# Substitutions in a nanobody against a bacterial ACT domain-containing protein

The target is a bacterial ACT domain-containing protein: MAFRIRRVEYFYATVQDQPGEGYKLLSLLADLGINLLAFTAIPVGPLRTQLTLFPEDSGKMESEVKKSGLVLDGPHRALLVQGDDELGALATVHERLYEANVNVYASSAVTDGRGNYGYILYVRPEEYERAATALEV

The starting nanobody, numbered sequentially along its chain: EVKLVESGGGLVQPGGSLRLSCAASGSSLRFQIMGWYRQTPGKQRDLVADIDISGDTNYGDSVKGRFTISRDNTKNTVYLQMNSLKPEDTAVYYCYGYLGPGRDYWGQGTQVTVSS

This is the structural model for those sequences.
């Protein structure tokens, strides 16, 4: 199976669940030249949305956001699996984590529709190094 | 282990006041959102109020203007000041804490009863 696994960092921003809140943050990041590997929005209660931001350059994000006065919570650590669109690859990753007694409490996978995929794995902070070891990263 | 412990519930007459407190056990926790929900038998939990780490607040329509939520980030504690209580405020009140995706926690609940 041909896939790569890497350590990634992410940041939380919590906004009101209203039109334009995510757009404002994404526009600011674009103006600052901050590229994202991934972006998700998850509701938290009826009135809030938590945005999860995976920058390509975590240090740049921290320094530029600090200068702008935007408050982000992070960095937090996750694992990113990238590879070809092969059916067994994600099962292999989960098998290794299962054998290492690591709980994946959330995950997201997306394909570009051209045979490539990205798969984000969230594990508890206390299990992160064990997960990384089990996945040889 | 994260544990949320509520206090301050009880019986009060209409028009009275109560102050609820909820403290999180554990050190160095940074709850992104803390809040209060309430539930009557046979109903879903409804949002009463929440407050994020920066102090931004939301209130349910039925409590707006009567209830005030606040938090102390150094103590990981959230408070709910409930004024001008009505019989329809009678419910079990649950503390809620959110650390991130898949990491939300609920207290055991405290009964608030508003009755003459």

Every structure and binding effect described here is predicted by computation, not measured.

## Candidate 1: aspartate in place of Gly102, glutamine in place of Arg103

With aspartate at 102 and glutamine at 103, the nanobody ranks worse than the starting design. In the original CDR3 loop, Arg103 rests against target Tyr105, which Gly102 only grazes. The variant cannot be placed reliably on the target, so its contacts offer no explanation.

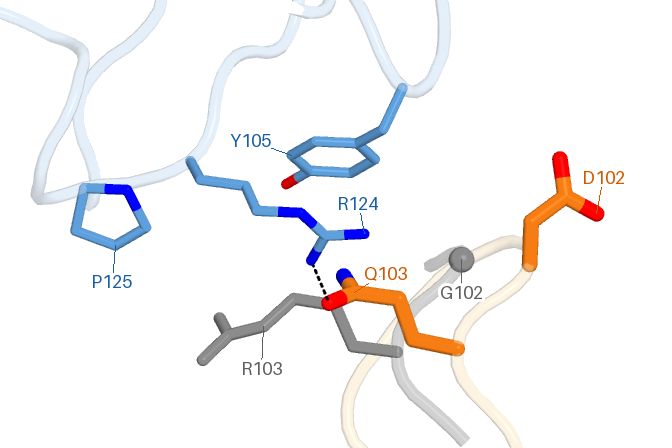
Aspartate in place of Gly102 and glutamine in place of Arg103, with old side chains gray, new ones orange and target Tyr105, Arg124 and Pro125 blue. Dashes in these pictures mark polar contacts in a single prediction; a bond that most other predictions lack is treated as absent in the text.

## Candidate 2: phenylalanine in place of Ile53, serine in place of Tyr98

Predicted affinity rises with phenylalanine at 53 and serine at 98, making this the best design so far. Ile53, in CDR2, has no stable partner, whereas the larger aromatic ring lies against target Val71, Leu72 and Asp73. Binder Asp52 also gains a hydrogen bond to target Thr14.

In CDR3, serine gives up tyrosine's packing and hydrogen bond with target Gln50 and scarcely reaches target Val44. The CDR2 gains plausibly outweigh that loss, though neither substitution is tested alone.

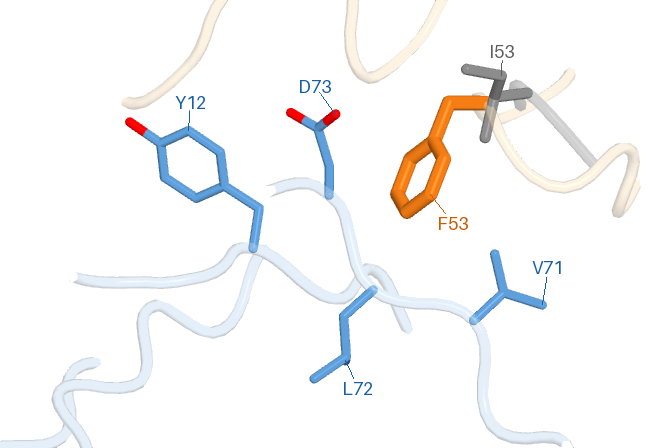
Phenylalanine in place of Ile53, with target Tyr12, Val71, Leu72 and Asp73.

## Candidate 3: lysine in place of Phe53, valine in place of Gly100

The calculation strongly disfavors lysine at 53 combined with valine at 100. No dependable binding arrangement emerges. Losing the ring's packing could be responsible, as could putting a branched side chain where CDR3 has a flexible glycine.

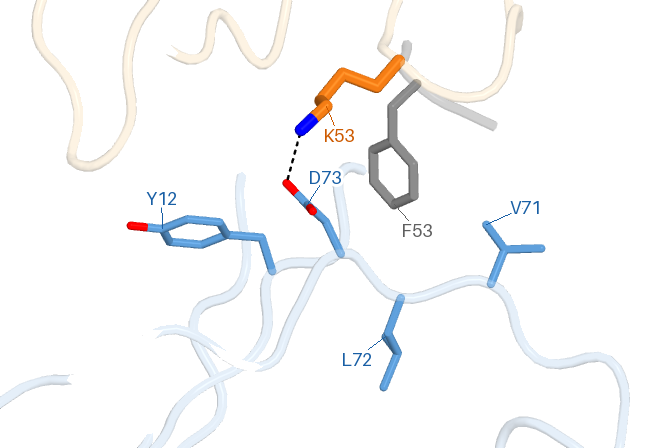
Lysine in place of Phe53, with target Tyr12, Val71, Leu72 and Asp73.

## Candidate 4: histidine in place of Gly100

Histidine at 100 is predicted to stabilize the complex greatly and is carried forward. Glycine only brushes target Tyr12 and Gln50. Histidine packs against Tyr10, Tyr12, Gln50 and Thr52 on the target's strands and hydrogen-bonds to Thr52. Its flat, polar ring probably suits this mixture of aromatic and polar side chains, filling space that glycine leaves empty. Meanwhile, binder Gln32 shifts its hydrogen bond from target Asp73 to Gln50.

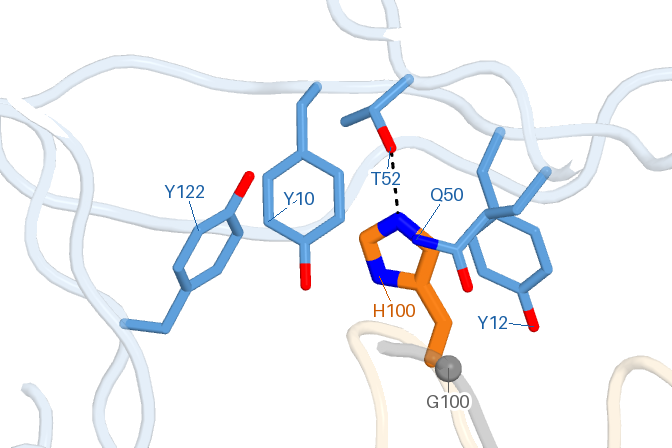
Histidine in place of Gly100, with target Tyr10, Tyr12, Gln50 and Thr52.

## Candidate 5: serine in place of Asp52, threonine in place of Arg103

Serine at 52 with threonine at 103 ranks far worse than the best design so far. Asp52 forms a salt bridge with target Arg48 and a hydrogen bond with target Thr14, and the shorter, neutral serine keeps neither. Threonine removes a positive charge near target Arg124 but also loses the packing on target Tyr105. These losses apparently exceed any relief from repulsion.

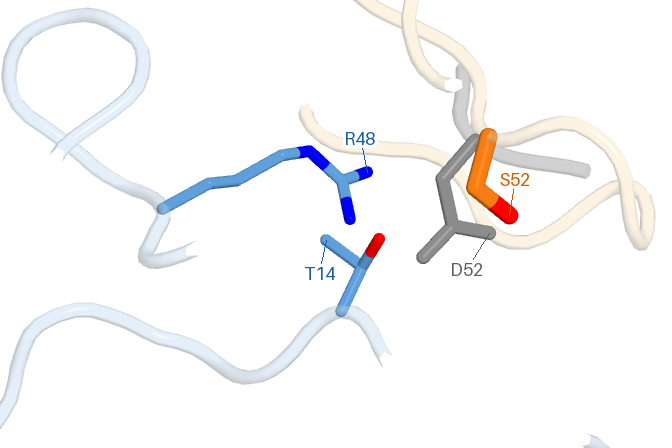
Serine in place of Asp52, with target Thr14 and Arg48.

## Candidate 6: asparagine in place of Gln32

Predicted affinity falls sharply with asparagine at 32. In CDR1, Gln32 contacts target Tyr12, Thr14 and Gln50. Asparagine, one carbon shorter, loses Thr14 but keeps the hydrogen bond to Gln50 and adds one to target Asp73. Binder Phe53 and His100 both lose some packing, so the cost may lie in how the neighboring loops settle.

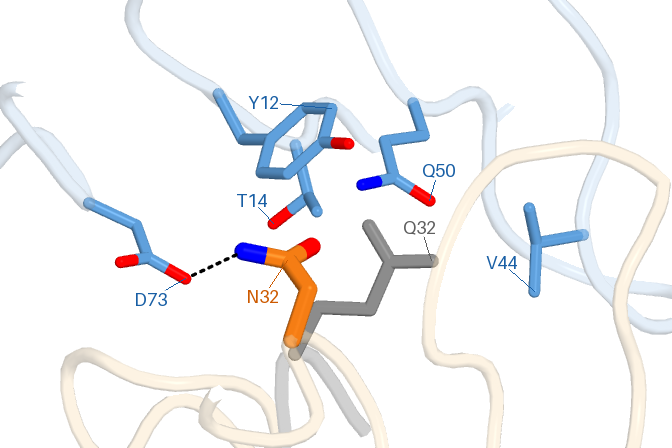
Asparagine in place of Gln32, with target Tyr12, Thr14, Gln50 and Asp73.

## Candidate 7: serine in place of Asp56

With serine at 56, the nanobody is predicted to bind much more weakly. Asp56, in CDR2, hydrogen-bonds to target Gln16 and pairs its charge with target Arg48. Serine retains only a backbone hydrogen bond to Arg48. Elsewhere, binder Gln32 changes partners and His100 leaves target Tyr10, so the penalty may reflect these shifts as well as the missing charge.

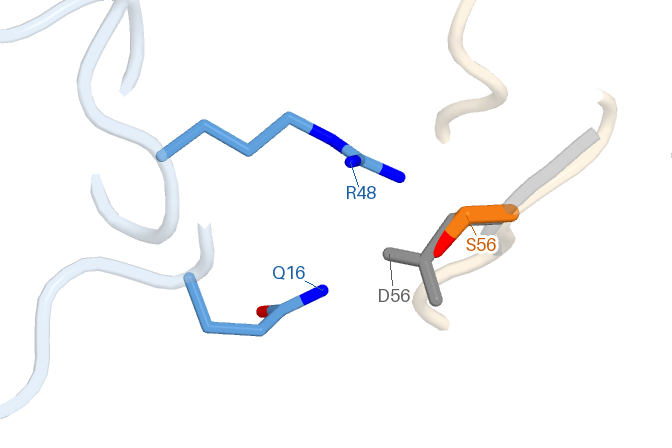
Serine in place of Asp56, with target Gln16 and Arg48.

## Candidate 8: glutamate in place of Arg30, tyrosine in place of Gln32

Glutamate at 30 and tyrosine at 32 are together strongly disfavored. Arg30 forms a salt bridge with target Asp73, which glutamate would be expected to repel, and tyrosine may be too bulky for glutamine's site. Both ideas remain guesses because the variant's position on the target is uncertain.

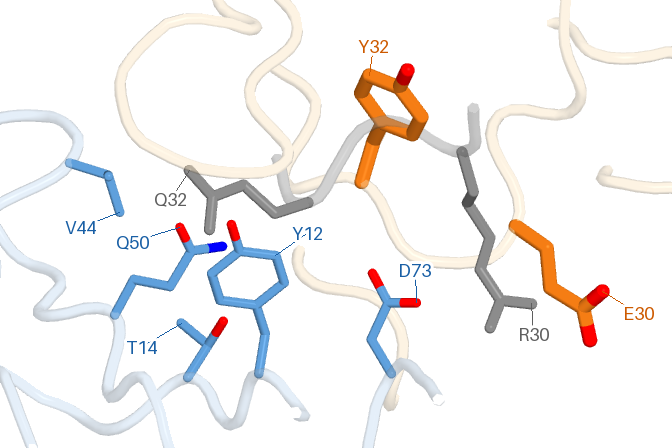
Glutamate in place of Arg30 and tyrosine in place of Gln32, with target Tyr12, Thr14, Gln50 and Asp73.

## Candidate 9: tyrosines in place of Asp50 and Pro101

Tyrosines at 50 and 101 are predicted to destabilize the complex severely. Tyr50 packs against target Pro46 and Arg48 and hydrogen-bonds to the Pro46 backbone, but sacrifices aspartate's salt bridge with Arg48. Tyr101 reaches target Ile42, Ala106 and Tyr122, while proline's packing on target Tyr105 and backbone hydrogen bond to target Gln50 disappear. The new contacts seem to be worth less than those they displace.

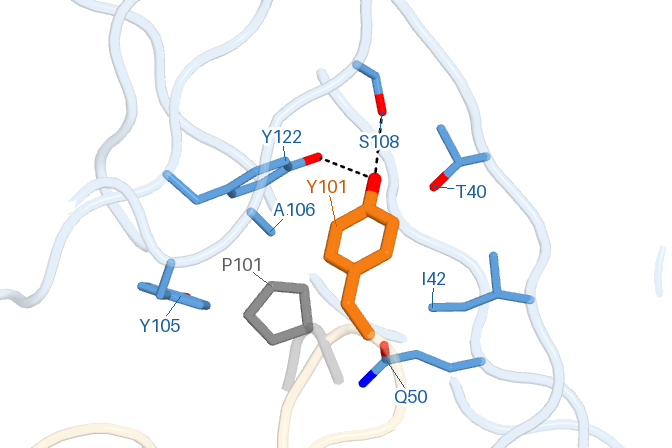
Tyrosine in place of Pro101, with target Ile42, Gln50, Tyr105, Ala106 and Tyr122.

## Candidate 10: glutamate in place of Leu29, arginine in place of Ser98

Carrying glutamate at 29 and arginine at 98, this candidate is predicted to bind more tightly and becomes the best design so far. Where serine hardly meets the target, the long arginine lies along target Val44 and Gln50, hydrogen-bonding to Gln50 and the backbone of Pro43. Glu29 keeps leucine's contact with target Pro125 but brings a negative charge near target Glu126. Arginine therefore looks the likelier contributor, although the pair is not separated.

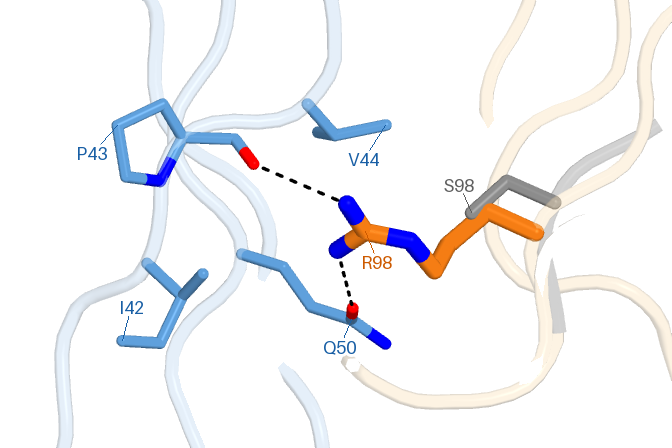
Arginine in place of Ser98, with target Pro43, Val44 and Gln50.

## Candidate 11: tyrosine in place of Arg30, glutamate in place of Asp52

Tyrosine at 30 plus glutamate at 52 ranks far worse. Tyrosine forfeits the salt bridge to target Asp73. Glutamate preserves the one to target Arg48 but loses aspartate's packing and hydrogen bond with target Thr14, suggesting that length may matter at 52 alongside charge.

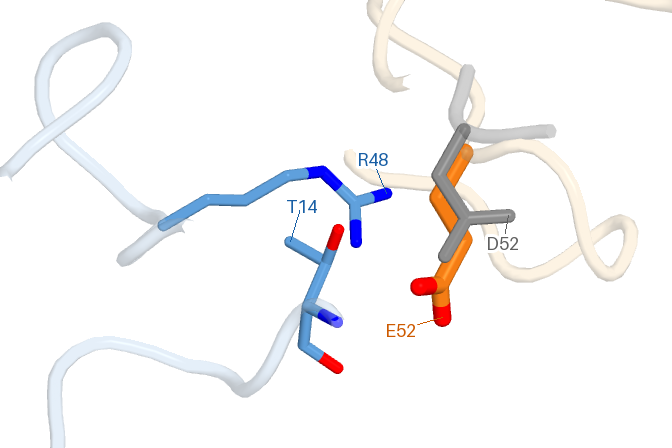
Glutamate in place of Asp52, with target Thr14 and Arg48.

## Candidate 12: tyrosine in place of Ile33, lysine in place of Phe53

With tyrosine at 33 and lysine at 53, predicted affinity falls steeply. Tyr33 still touches target Val44 and Arg48 but lacks isoleucine's contact with Thr14. Lys53 abandons target Val71 and Leu72 and forms a salt bridge with Asp73, while binder Arg30 loses its own bridge to that residue. One charge pair thus seems merely to replace another, at the expense of hydrophobic packing.

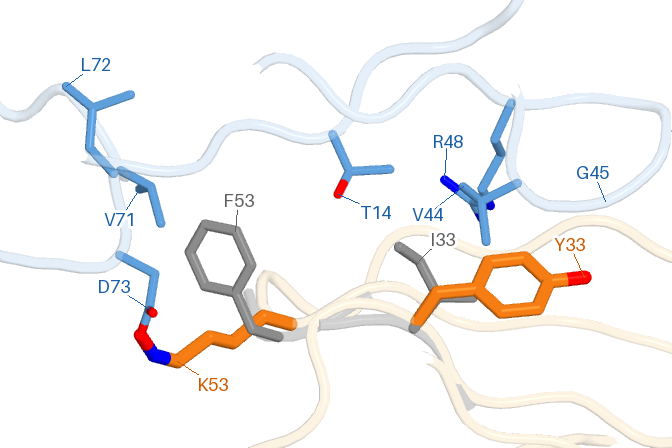
Tyrosine in place of Ile33 and lysine in place of Phe53, with target Thr14, Val44, Arg48, Val71, Leu72 and Asp73.

## Candidate 13: asparagine in place of Gln32

Asparagine at 32, now alongside Glu29 and Arg98, ranks worse. Both amides touch target Tyr12 and hydrogen-bond to target Asp73. Asparagine adds a bond to target Gln50 but no longer packs against Asp73, and binder Asp52 loses its bond to target Thr14. Once more, the shorter side chain may unsettle its neighbors.

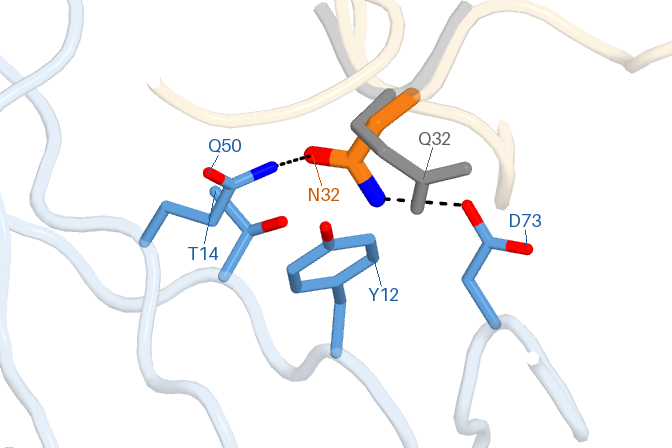
Asparagine in place of Gln32, with target Tyr12, Thr14, Gln50 and Asp73.

## Candidate 14: methionine in place of Gln32, asparagine in place of Phe53

Pairing methionine at 32 with asparagine at 53 is heavily disfavored by the calculation. Methionine lies against target Tyr12 and Gln50 but lacks glutamine's hydrogen bond to Asp73. The small, polar Asn53 leaves target Val71 and Leu72 without the ring's packing. Either loss could account for the result.

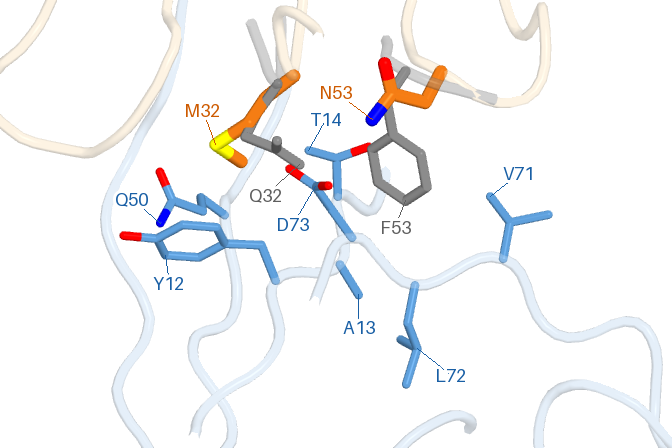
Methionine in place of Gln32 and asparagine in place of Phe53, with target Tyr12, Gln50, Val71, Leu72 and Asp73.

## Candidate 15: serine in place of Asp56

Serine at 56, now alongside Glu29 and Arg98, leaves predicted affinity about the same and is not adopted. As in candidate 7, the hydrogen bond to target Gln16 and the salt bridge to target Arg48 vanish, so the local contacts do not explain the different outcomes. The value of Asp56 appears to depend on the rest of the interface.

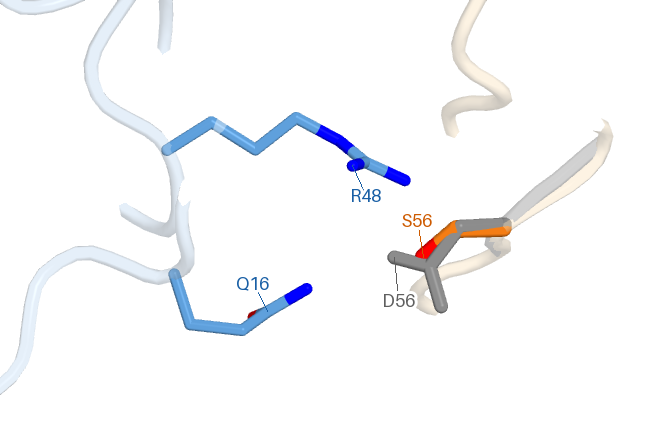
Serine in place of Asp56, with target Gln16 and Arg48.

## Candidate 16: leucine in place of Arg98, tyrosine in place of Leu99

Leucine at 98 and tyrosine at 99 give much weaker predicted binding. Leucine still meets target Val44, but its hydrocarbon side chain cannot reproduce arginine's hydrogen bonds to target Pro43 and Gln50. Tyr99 keeps a backbone hydrogen bond to target Gln50 and loses the one to Tyr12. The thinner polar network is a plausible cause.

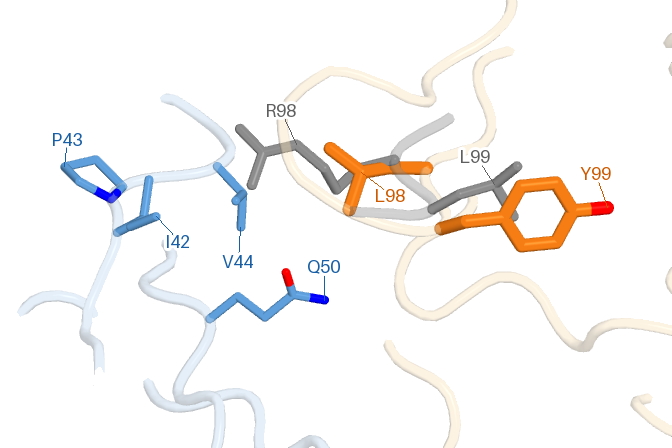
Leucine in place of Arg98 and tyrosine in place of Leu99, with target Pro43, Val44 and Gln50.

## What this target wants from a binder

The best design overall is candidate 10, which ranks far better than the start and has a confidently modelled interface. It carries glutamate in place of Leu29, phenylalanine in place of Ile53, arginine in place of Tyr98 and histidine in place of Gly100.

Its sequence: EVKLVESGGGLVQPGGSLRLSCAASGSSERFQIMGWYRQTPGKQRDLVADIDFSGDTNYGDSVKGRFTISRDNTKNTVYLQMNSLKPEDTAVYYCYGRLHPGRDYWGQGTQVTVSS

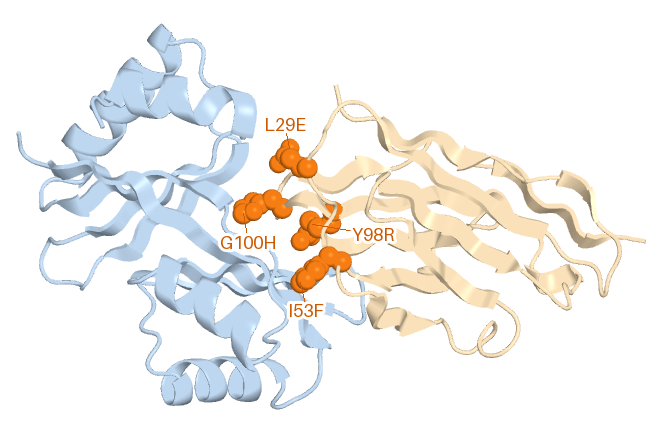
The final complex, with the target pale blue, the binder pale orange and side chains that differ from the start as orange spheres.

In CDR3, the predictions favor side chains that both pack and hydrogen-bond. His100 has the clearest support, as the only gain from a lone substitution. In the final model it sits against target Tyr12, Tyr105 and Tyr122 and hydrogen-bonds to Tyr12. Paired substitutions suggest a long hydrogen-bond donor at 98, reaching target Pro43 and Gln50.

In CDR2, the calculations favor an aromatic ring at 53 against target Val71 and Leu72, and aspartates at 50 and 52 beside target Arg48. Asp56 matters in one setting but not in another. In CDR1, they favor keeping Arg30 and Gln32 facing target Asp73, and Ile33 against target Thr14, Val44 and Arg48.

The predictions argue against shortening Gln32 to asparagine. Less directly, they also argue against lysine or asparagine at 53, removing the positive charge at 30, and bulky tyrosines in place of residues that already fit.